# Fitting a nanobody to a DUF86 protein

The target is a DUF86 domain-containing protein from Reyranella sp.

Target sequence: MRRSRSIDLLQDILDFIDRIEAWSPNAAVRDSDVDEKTLYAVLHALQHIGEAISRLPKDVTDLAPEIPWARIRAMRNLIAHDYAGVDATIVWKTVRERLPELRISVMSMIDRLGQD

Starting nanobody, numbered sequentially: QVQLVESGGGLVQPGGSLRLSCAASGSDVEDLVTGWYRQAPGEQRESVASMAPLGITIYADSVKGRFTISRDNAKNTVALQMNSLKPEDTAVYYCHALLDDGVGKTDYWGQGTQVTVSS

All structures and mutation effects here come from computational predictions, not measurements.

## CDR2 and the base of CDR3

Problem: What happens when the binder's CDR2 takes Pro53 to Asp and Ile56 to Arg?

Solution: Predicted affinity falls, and the mutant has no reliable placement. Pro53 rests against target Arg71, Ala74 and Met75, and Ile56 against target Met75, Leu78 and Ile90. Charges may suit this largely nonpolar patch poorly. The starting design remains the template.

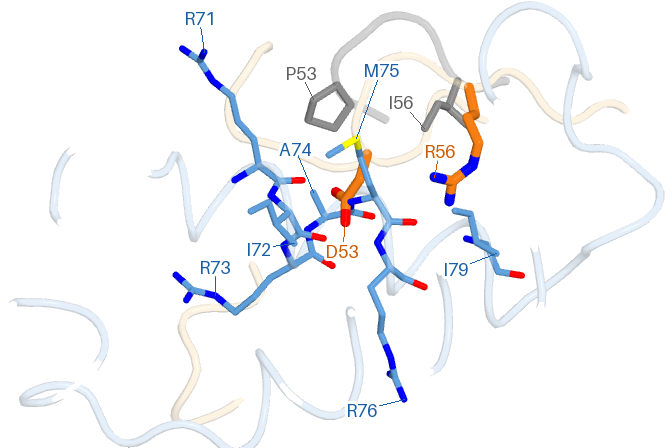
Pro53 to Asp and Ile56 to Arg overlaid on the template's pose, with old side chains gray, new ones orange and target residues, including Arg71 and Met75, blue. Here and below, any dashes link polar atoms that lie close in one sampled model; the text counts only contacts that most of the models share.

Problem: What about Leu98 to Ser in CDR3?

Solution: This is a poorer predicted binder, with an uncertain position. Leu98 only grazes target Asn77, so its contacts hardly explain the loss.

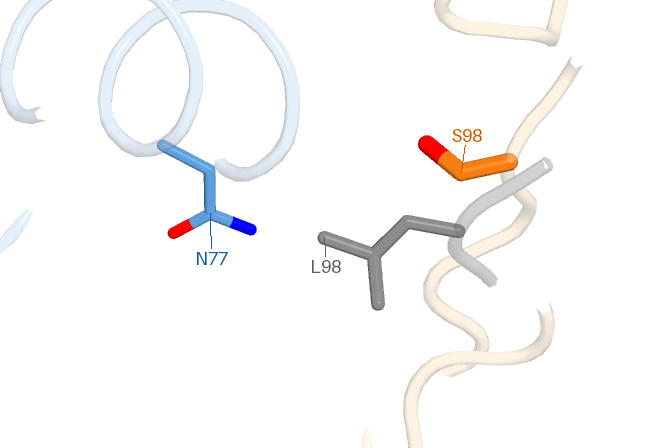
Leu98 to Ser beside target Asn77.

Problem: How does Thr57 to Phe in CDR2 fare?

Solution: Predicted affinity rises sharply, making this the template. Thr57 skims target Gly85, Val86, Asp87 and Ile90, while Phe skims target Leu78 and Ile90. The benefit may come from its neighbours: binder Leu54 gains a backbone hydrogen bond to target Thr94, and Ile56 trades target Leu78 and Ile90 for Val91.

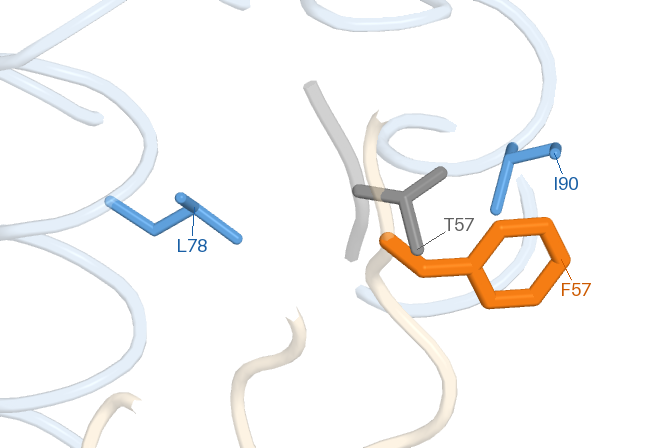
Thr57 to Phe near target Leu78 and Ile90.

## Around target Arg71 and Arg73

Problem: What follows from Ile58 to Pro in CDR2 with Asp100 to Glu in CDR3?

Solution: The calculation strongly disfavors the pair and cannot settle on a complex. Ile58 lies against target Leu78, Asp82, Gly85 and Val86. Asp100 forms a salt bridge and a backbone hydrogen bond with target Arg73, plus a hydrogen bond to target Asn77. Proline may distort the backbone, or the longer acid may overreach.

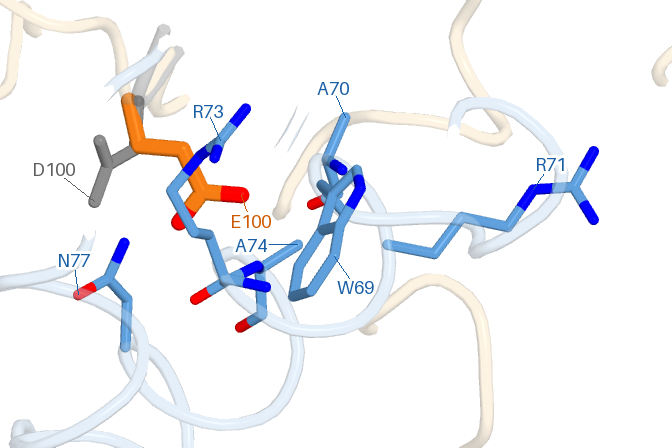
Asp100 to Glu overlaid on the template's pose, near target Arg73 and Asn77.

Problem: And its CDR3 neighbour, Asp101 to Tyr?

Solution: The mutant underperforms badly in silico, with no dependable pose. Asp101 only brushes target Arg73, although losing negative charge near that arginine could matter.

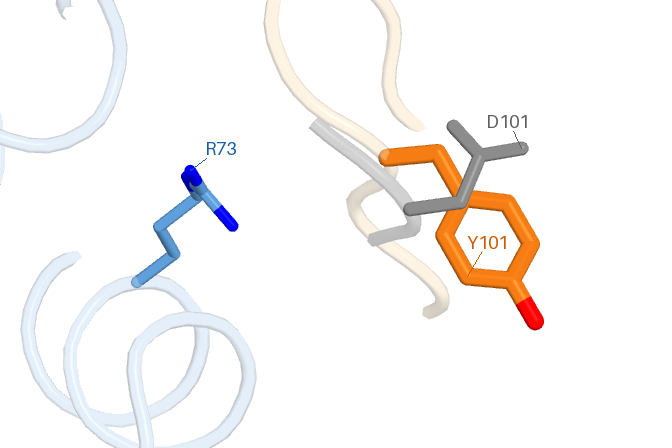
Asp101 to Tyr beside target Arg73.

Problem: In CDR1, what do Glu30 to Gly and Leu32 to Glu do?

Solution: They lower predicted affinity. Glycine gives up the salt bridge to target Arg71, a plausible cost, while position 32 stays marginally in touch with target Ala74. Binder Leu54 also loses its hydrogen bond to target Thr94.

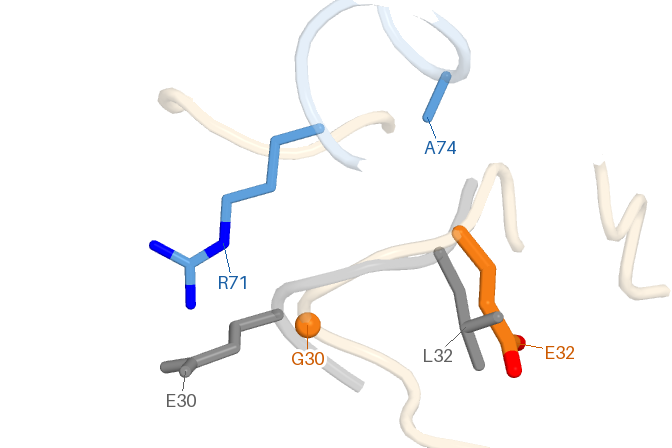
Glu30 to Gly and Leu32 to Glu near target Arg71 and Ala74.

Problem: What if Glu30 to Pro comes with Gly102 to Pro in CDR3?

Solution: Predicted affinity drops steeply, and the placement becomes doubtful. Proline cannot replace Glu30's salt bridge to target Arg71. Gly102 scarcely meets target Arg73, but either proline could strain its loop.

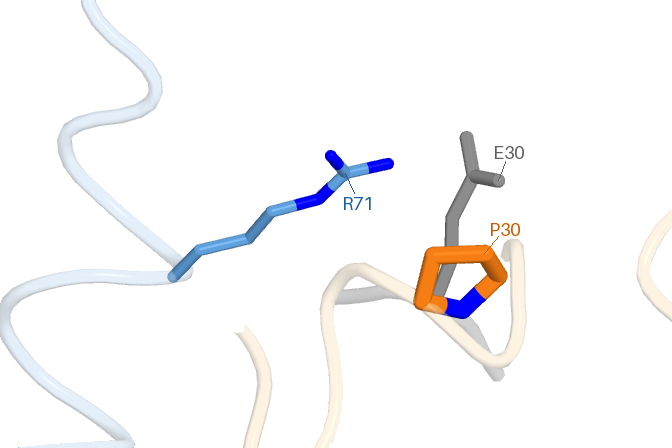
Glu30 to Pro beside target Arg71.

## CDR2 against the target helix

Problem: How does Pro53 to Tyr do on its own?

Solution: It makes a much poorer predicted binder. In this template, proline sits against target Arg71 and Ala74. The mutant has no trustworthy pose, suggesting that this version of CDR2 accommodates the larger ring poorly.

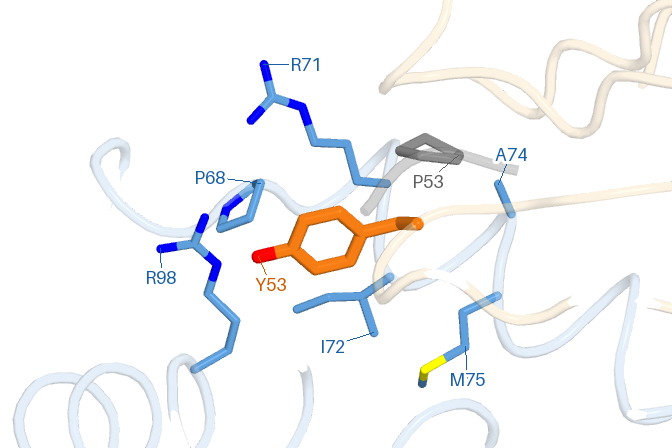
Pro53 to Tyr among target Pro68, Arg71, Ile72, Met75 and Arg98.

Problem: What comes of Met51 to Leu with Tyr59 to Arg, both in CDR2?

Solution: The mutant outperforms the template in silico and replaces it. Position 51 grazes target Leu78 before and after, and neither residue at 59 holds a steady target contact, so the contacts leave the gain unexplained.

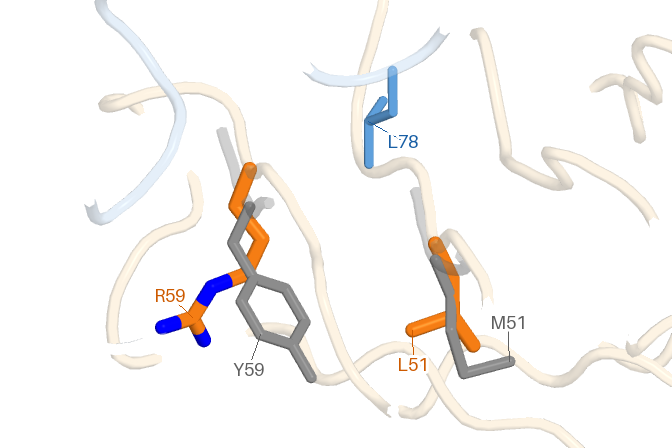
Met51 to Leu and Tyr59 to Arg, with target Leu78.

Problem: Where do Ala52 to Leu and Asp100 to Gln lead?

Solution: Predicted affinity falls a long way, leaving the complex unresolved. Ala52 fits against target Met75 and Leu78, where leucine may be crowded. Glutamine can form hydrogen bonds but lacks the charge for a salt bridge with target Arg73.

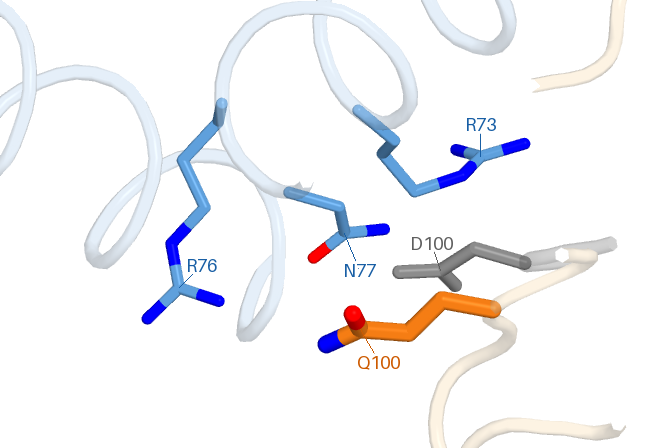
Asp100 to Gln overlaid on the template's pose, near target Arg73, Arg76 and Asn77.

Problem: What about reverting Leu51 to Met alongside Pro53 to Phe?

Solution: The pair is heavily disfavored by the calculation. Position 51 still brushes target Leu78, but Phe53 keeps only target Arg71, losing Ala74 and Met75. Binder Ala52 and Ile56 also lose target Met75, and Ile58 loses target Val86, as though the ring pushes CDR2 away.

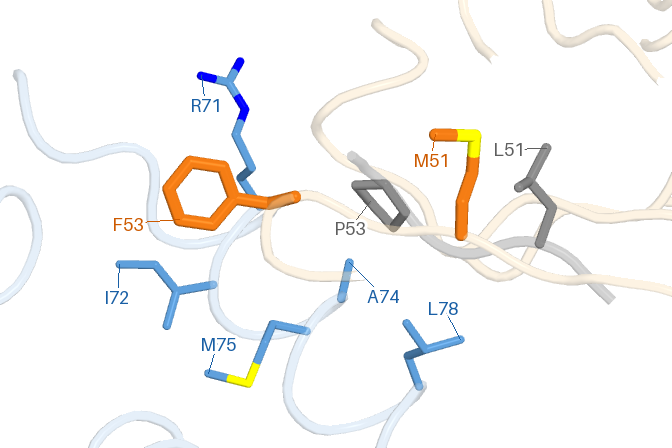
Leu51 to Met and Pro53 to Phe near target Arg71, Met75 and Leu78.

## Around target Met75 and Asn77

Problem: How do Leu32 to Val in CDR1 and Lys105 to His in CDR3 compare with the template?

Solution: They greatly underperform it in silico, without a clear binding position. Leu32 hardly reaches target Ala74. Lys105 sits near the like charge of target Arg76 but hydrogen bonds to target Asn77, which the shorter histidine may miss.

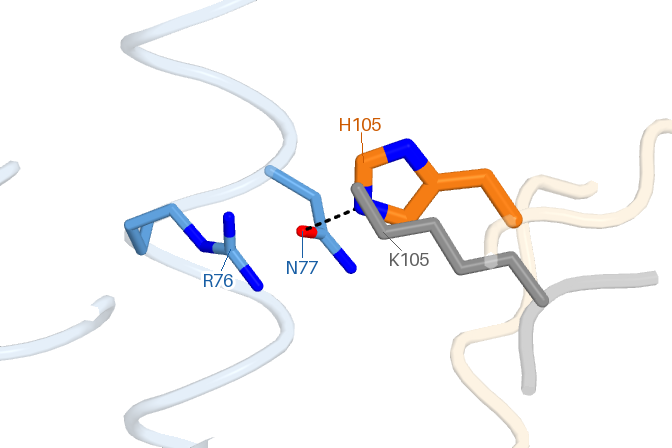
Lys105 to His near target Arg76 and Asn77.

Problem: What happens with Pro53 to Leu and Gly55 to Phe in CDR2?

Solution: Predicted affinity plunges, and no convincing complex emerges. Pro53 meets target Arg71, Ala74 and Met75, while Gly55 skims target Ile90. Replacing proline and glycine, both common in turns, may reshape the loop.

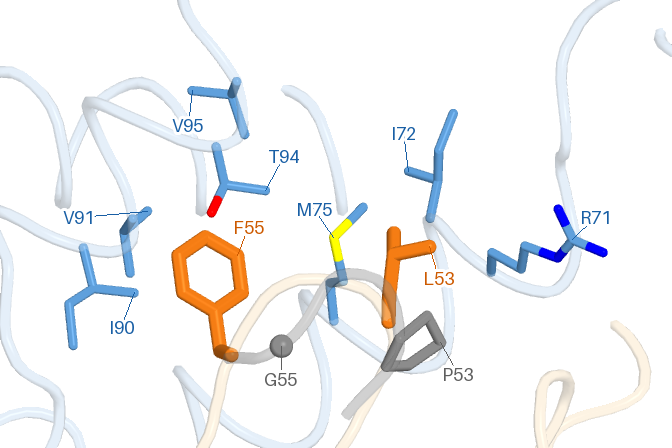
Pro53 to Leu and Gly55 to Phe overlaid on the template's pose, near target Arg71, Met75 and Ile90.

Problem: And two aromatics, Pro53 to Phe and Asp100 to Trp?

Solution: The result is a far poorer predicted binder that cannot be placed reliably. Phenylalanine may disturb the fit at target Ala74 and Met75, and tryptophan offers target Arg73 no countercharge.

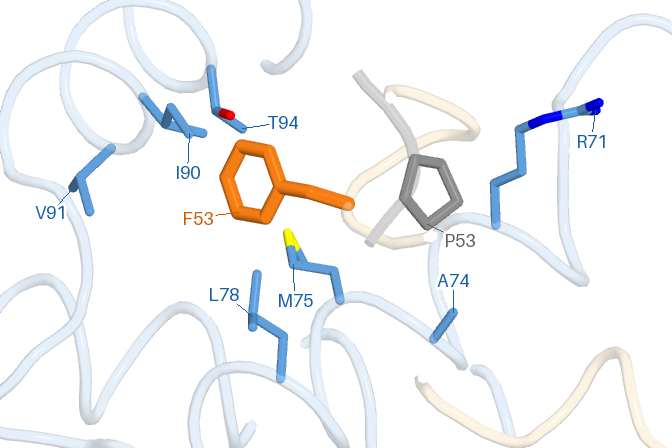
Pro53 to Phe near target Arg71, Ala74 and Met75.

Problem: What is the effect of Ile56 to Leu with Asp100 to Tyr?

Solution: The calculation strongly disfavors this mutant, whose pose is uncertain. Ile56 nestles against target Met75, Val91 and Thr94, where different branching may fit less well. Tyrosine removes the acid that pairs with target Arg73. Either could be responsible.

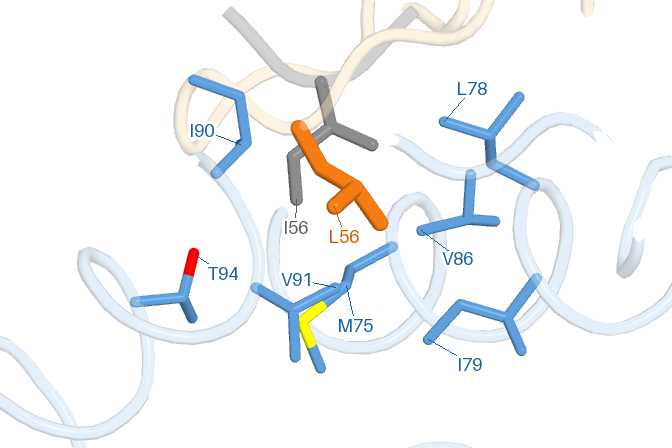
Ile56 to Leu among target Met75, Val91 and Thr94.

## CDR2 and the target strand

Problem: How do Ile58 to Arg and Leu98 to Gln fare together?

Solution: Predicted affinity declines. Arg58 keeps isoleucine's partners and adds a salt bridge to target Asp82, while binder Phe57 gains a backbone hydrogen bond with target Asp87. However, Gln98 loosens the contact that leucine has with target Asn77 in this template. Binder Leu54 also loses packing against target Met75 and Thr94, and Asp31 against target Ala70. These losses apparently outweigh the gains.

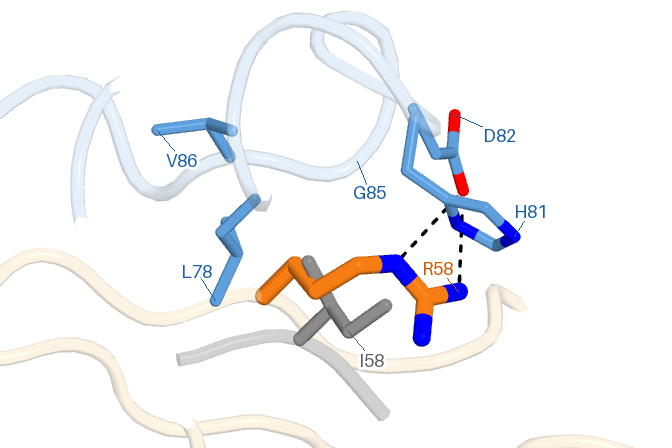
Ile58 to Arg near target Leu78, Asp82 and Val86.

Problem: What if Pro53 to Tyr accompanies the reversion Phe57 to Thr?

Solution: Predicted affinity rises greatly, and both mutations are kept. Where proline meets target Arg71, Ala74 and Met75, tyrosine's broad ring spans target Pro68, Arg71, Ile72, Met75 and Arg98. Position 57 exchanges packing against target Ile90 for a backbone-to-backbone hydrogen bond with target Thr89. Binder Leu54 adds a similar bond with target Val91 and reaches target Leu46 and Val95, though binder Ala52, Ile56 and Ile58 give up some contacts.

The same tyrosine is strongly disfavored alongside Met51, Phe57 and Tyr59, so its value evidently depends on its surroundings. CDR2 may now lie differently along the target strand, but no mutant isolates the change that permits this.

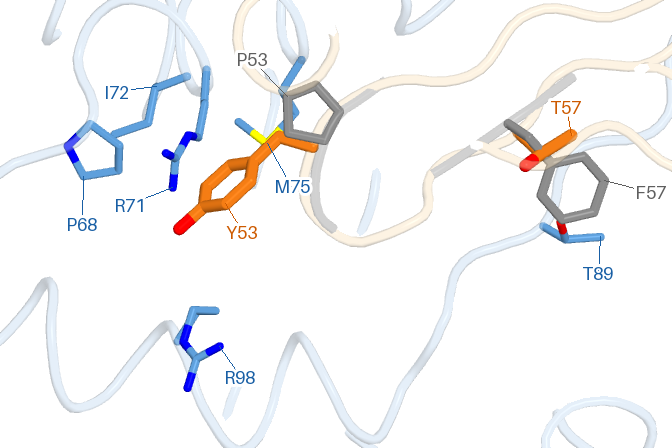
Pro53 to Tyr and Phe57 to Thr, with the old binder overlaid on the new pose, near target Pro68, Met75, Thr89 and Arg98.

## What the target wants

This last mutant is the best overall and a far better predicted binder than the start. It carries Met51 to Leu, Pro53 to Tyr and Tyr59 to Arg.

Final sequence: QVQLVESGGGLVQPGGSLRLSCAASGSDVEDLVTGWYRQAPGEQRESVASLAYLGITIRADSVKGRFTISRDNAKNTVALQMNSLKPEDTAVYYCHALLDDGVGKTDYWGQGTQVTVSS

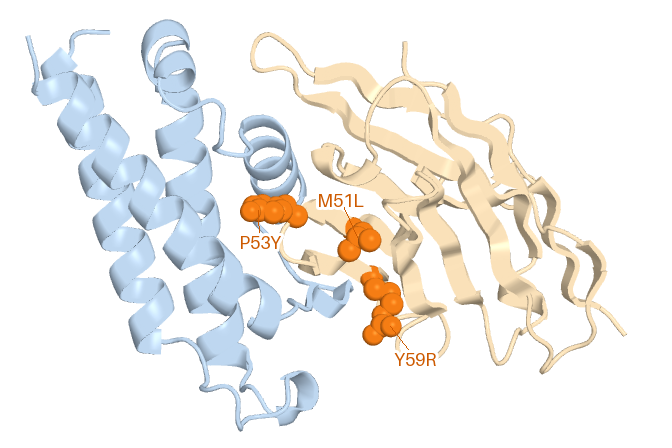
The final complex, with the target pale blue, the binder pale orange and side chains that differ from the start as orange spheres.

The predictions favor a nonpolar centre, with binder Val33, Ala52, Leu54, Ile56 and Ile58 covering the patch around target Met75 and Leu78. Tyr53 extends that surface in the company of Leu51, Thr57 and Arg59. In every other setting tried, mutants replacing Pro53 are disfavored.

Beside this centre, the best model pairs backbones: binder Leu54, Thr57, Arg59 and framework Asp61 bond to target Val91, Thr89, Asp87 and Gly85, respectively. Positive side chains at binder Arg59 and Lys64 form salt bridges with target Asp87.

Facing the target's arginines, the predictions favor acids: Glu30 and Asp31 for Arg71, and Asp100 for Arg73. Target Asn77 takes packing from binder Leu98 and hydrogen bonds from Asp100 and Lys105.

The calculations argue against replacing binder Asp100 or Asp101, making position 98 polar, charging the nonpolar centre or adding prolines to the CDRs. Much of that evidence comes from paired mutations, so the individual costs remain uncertain.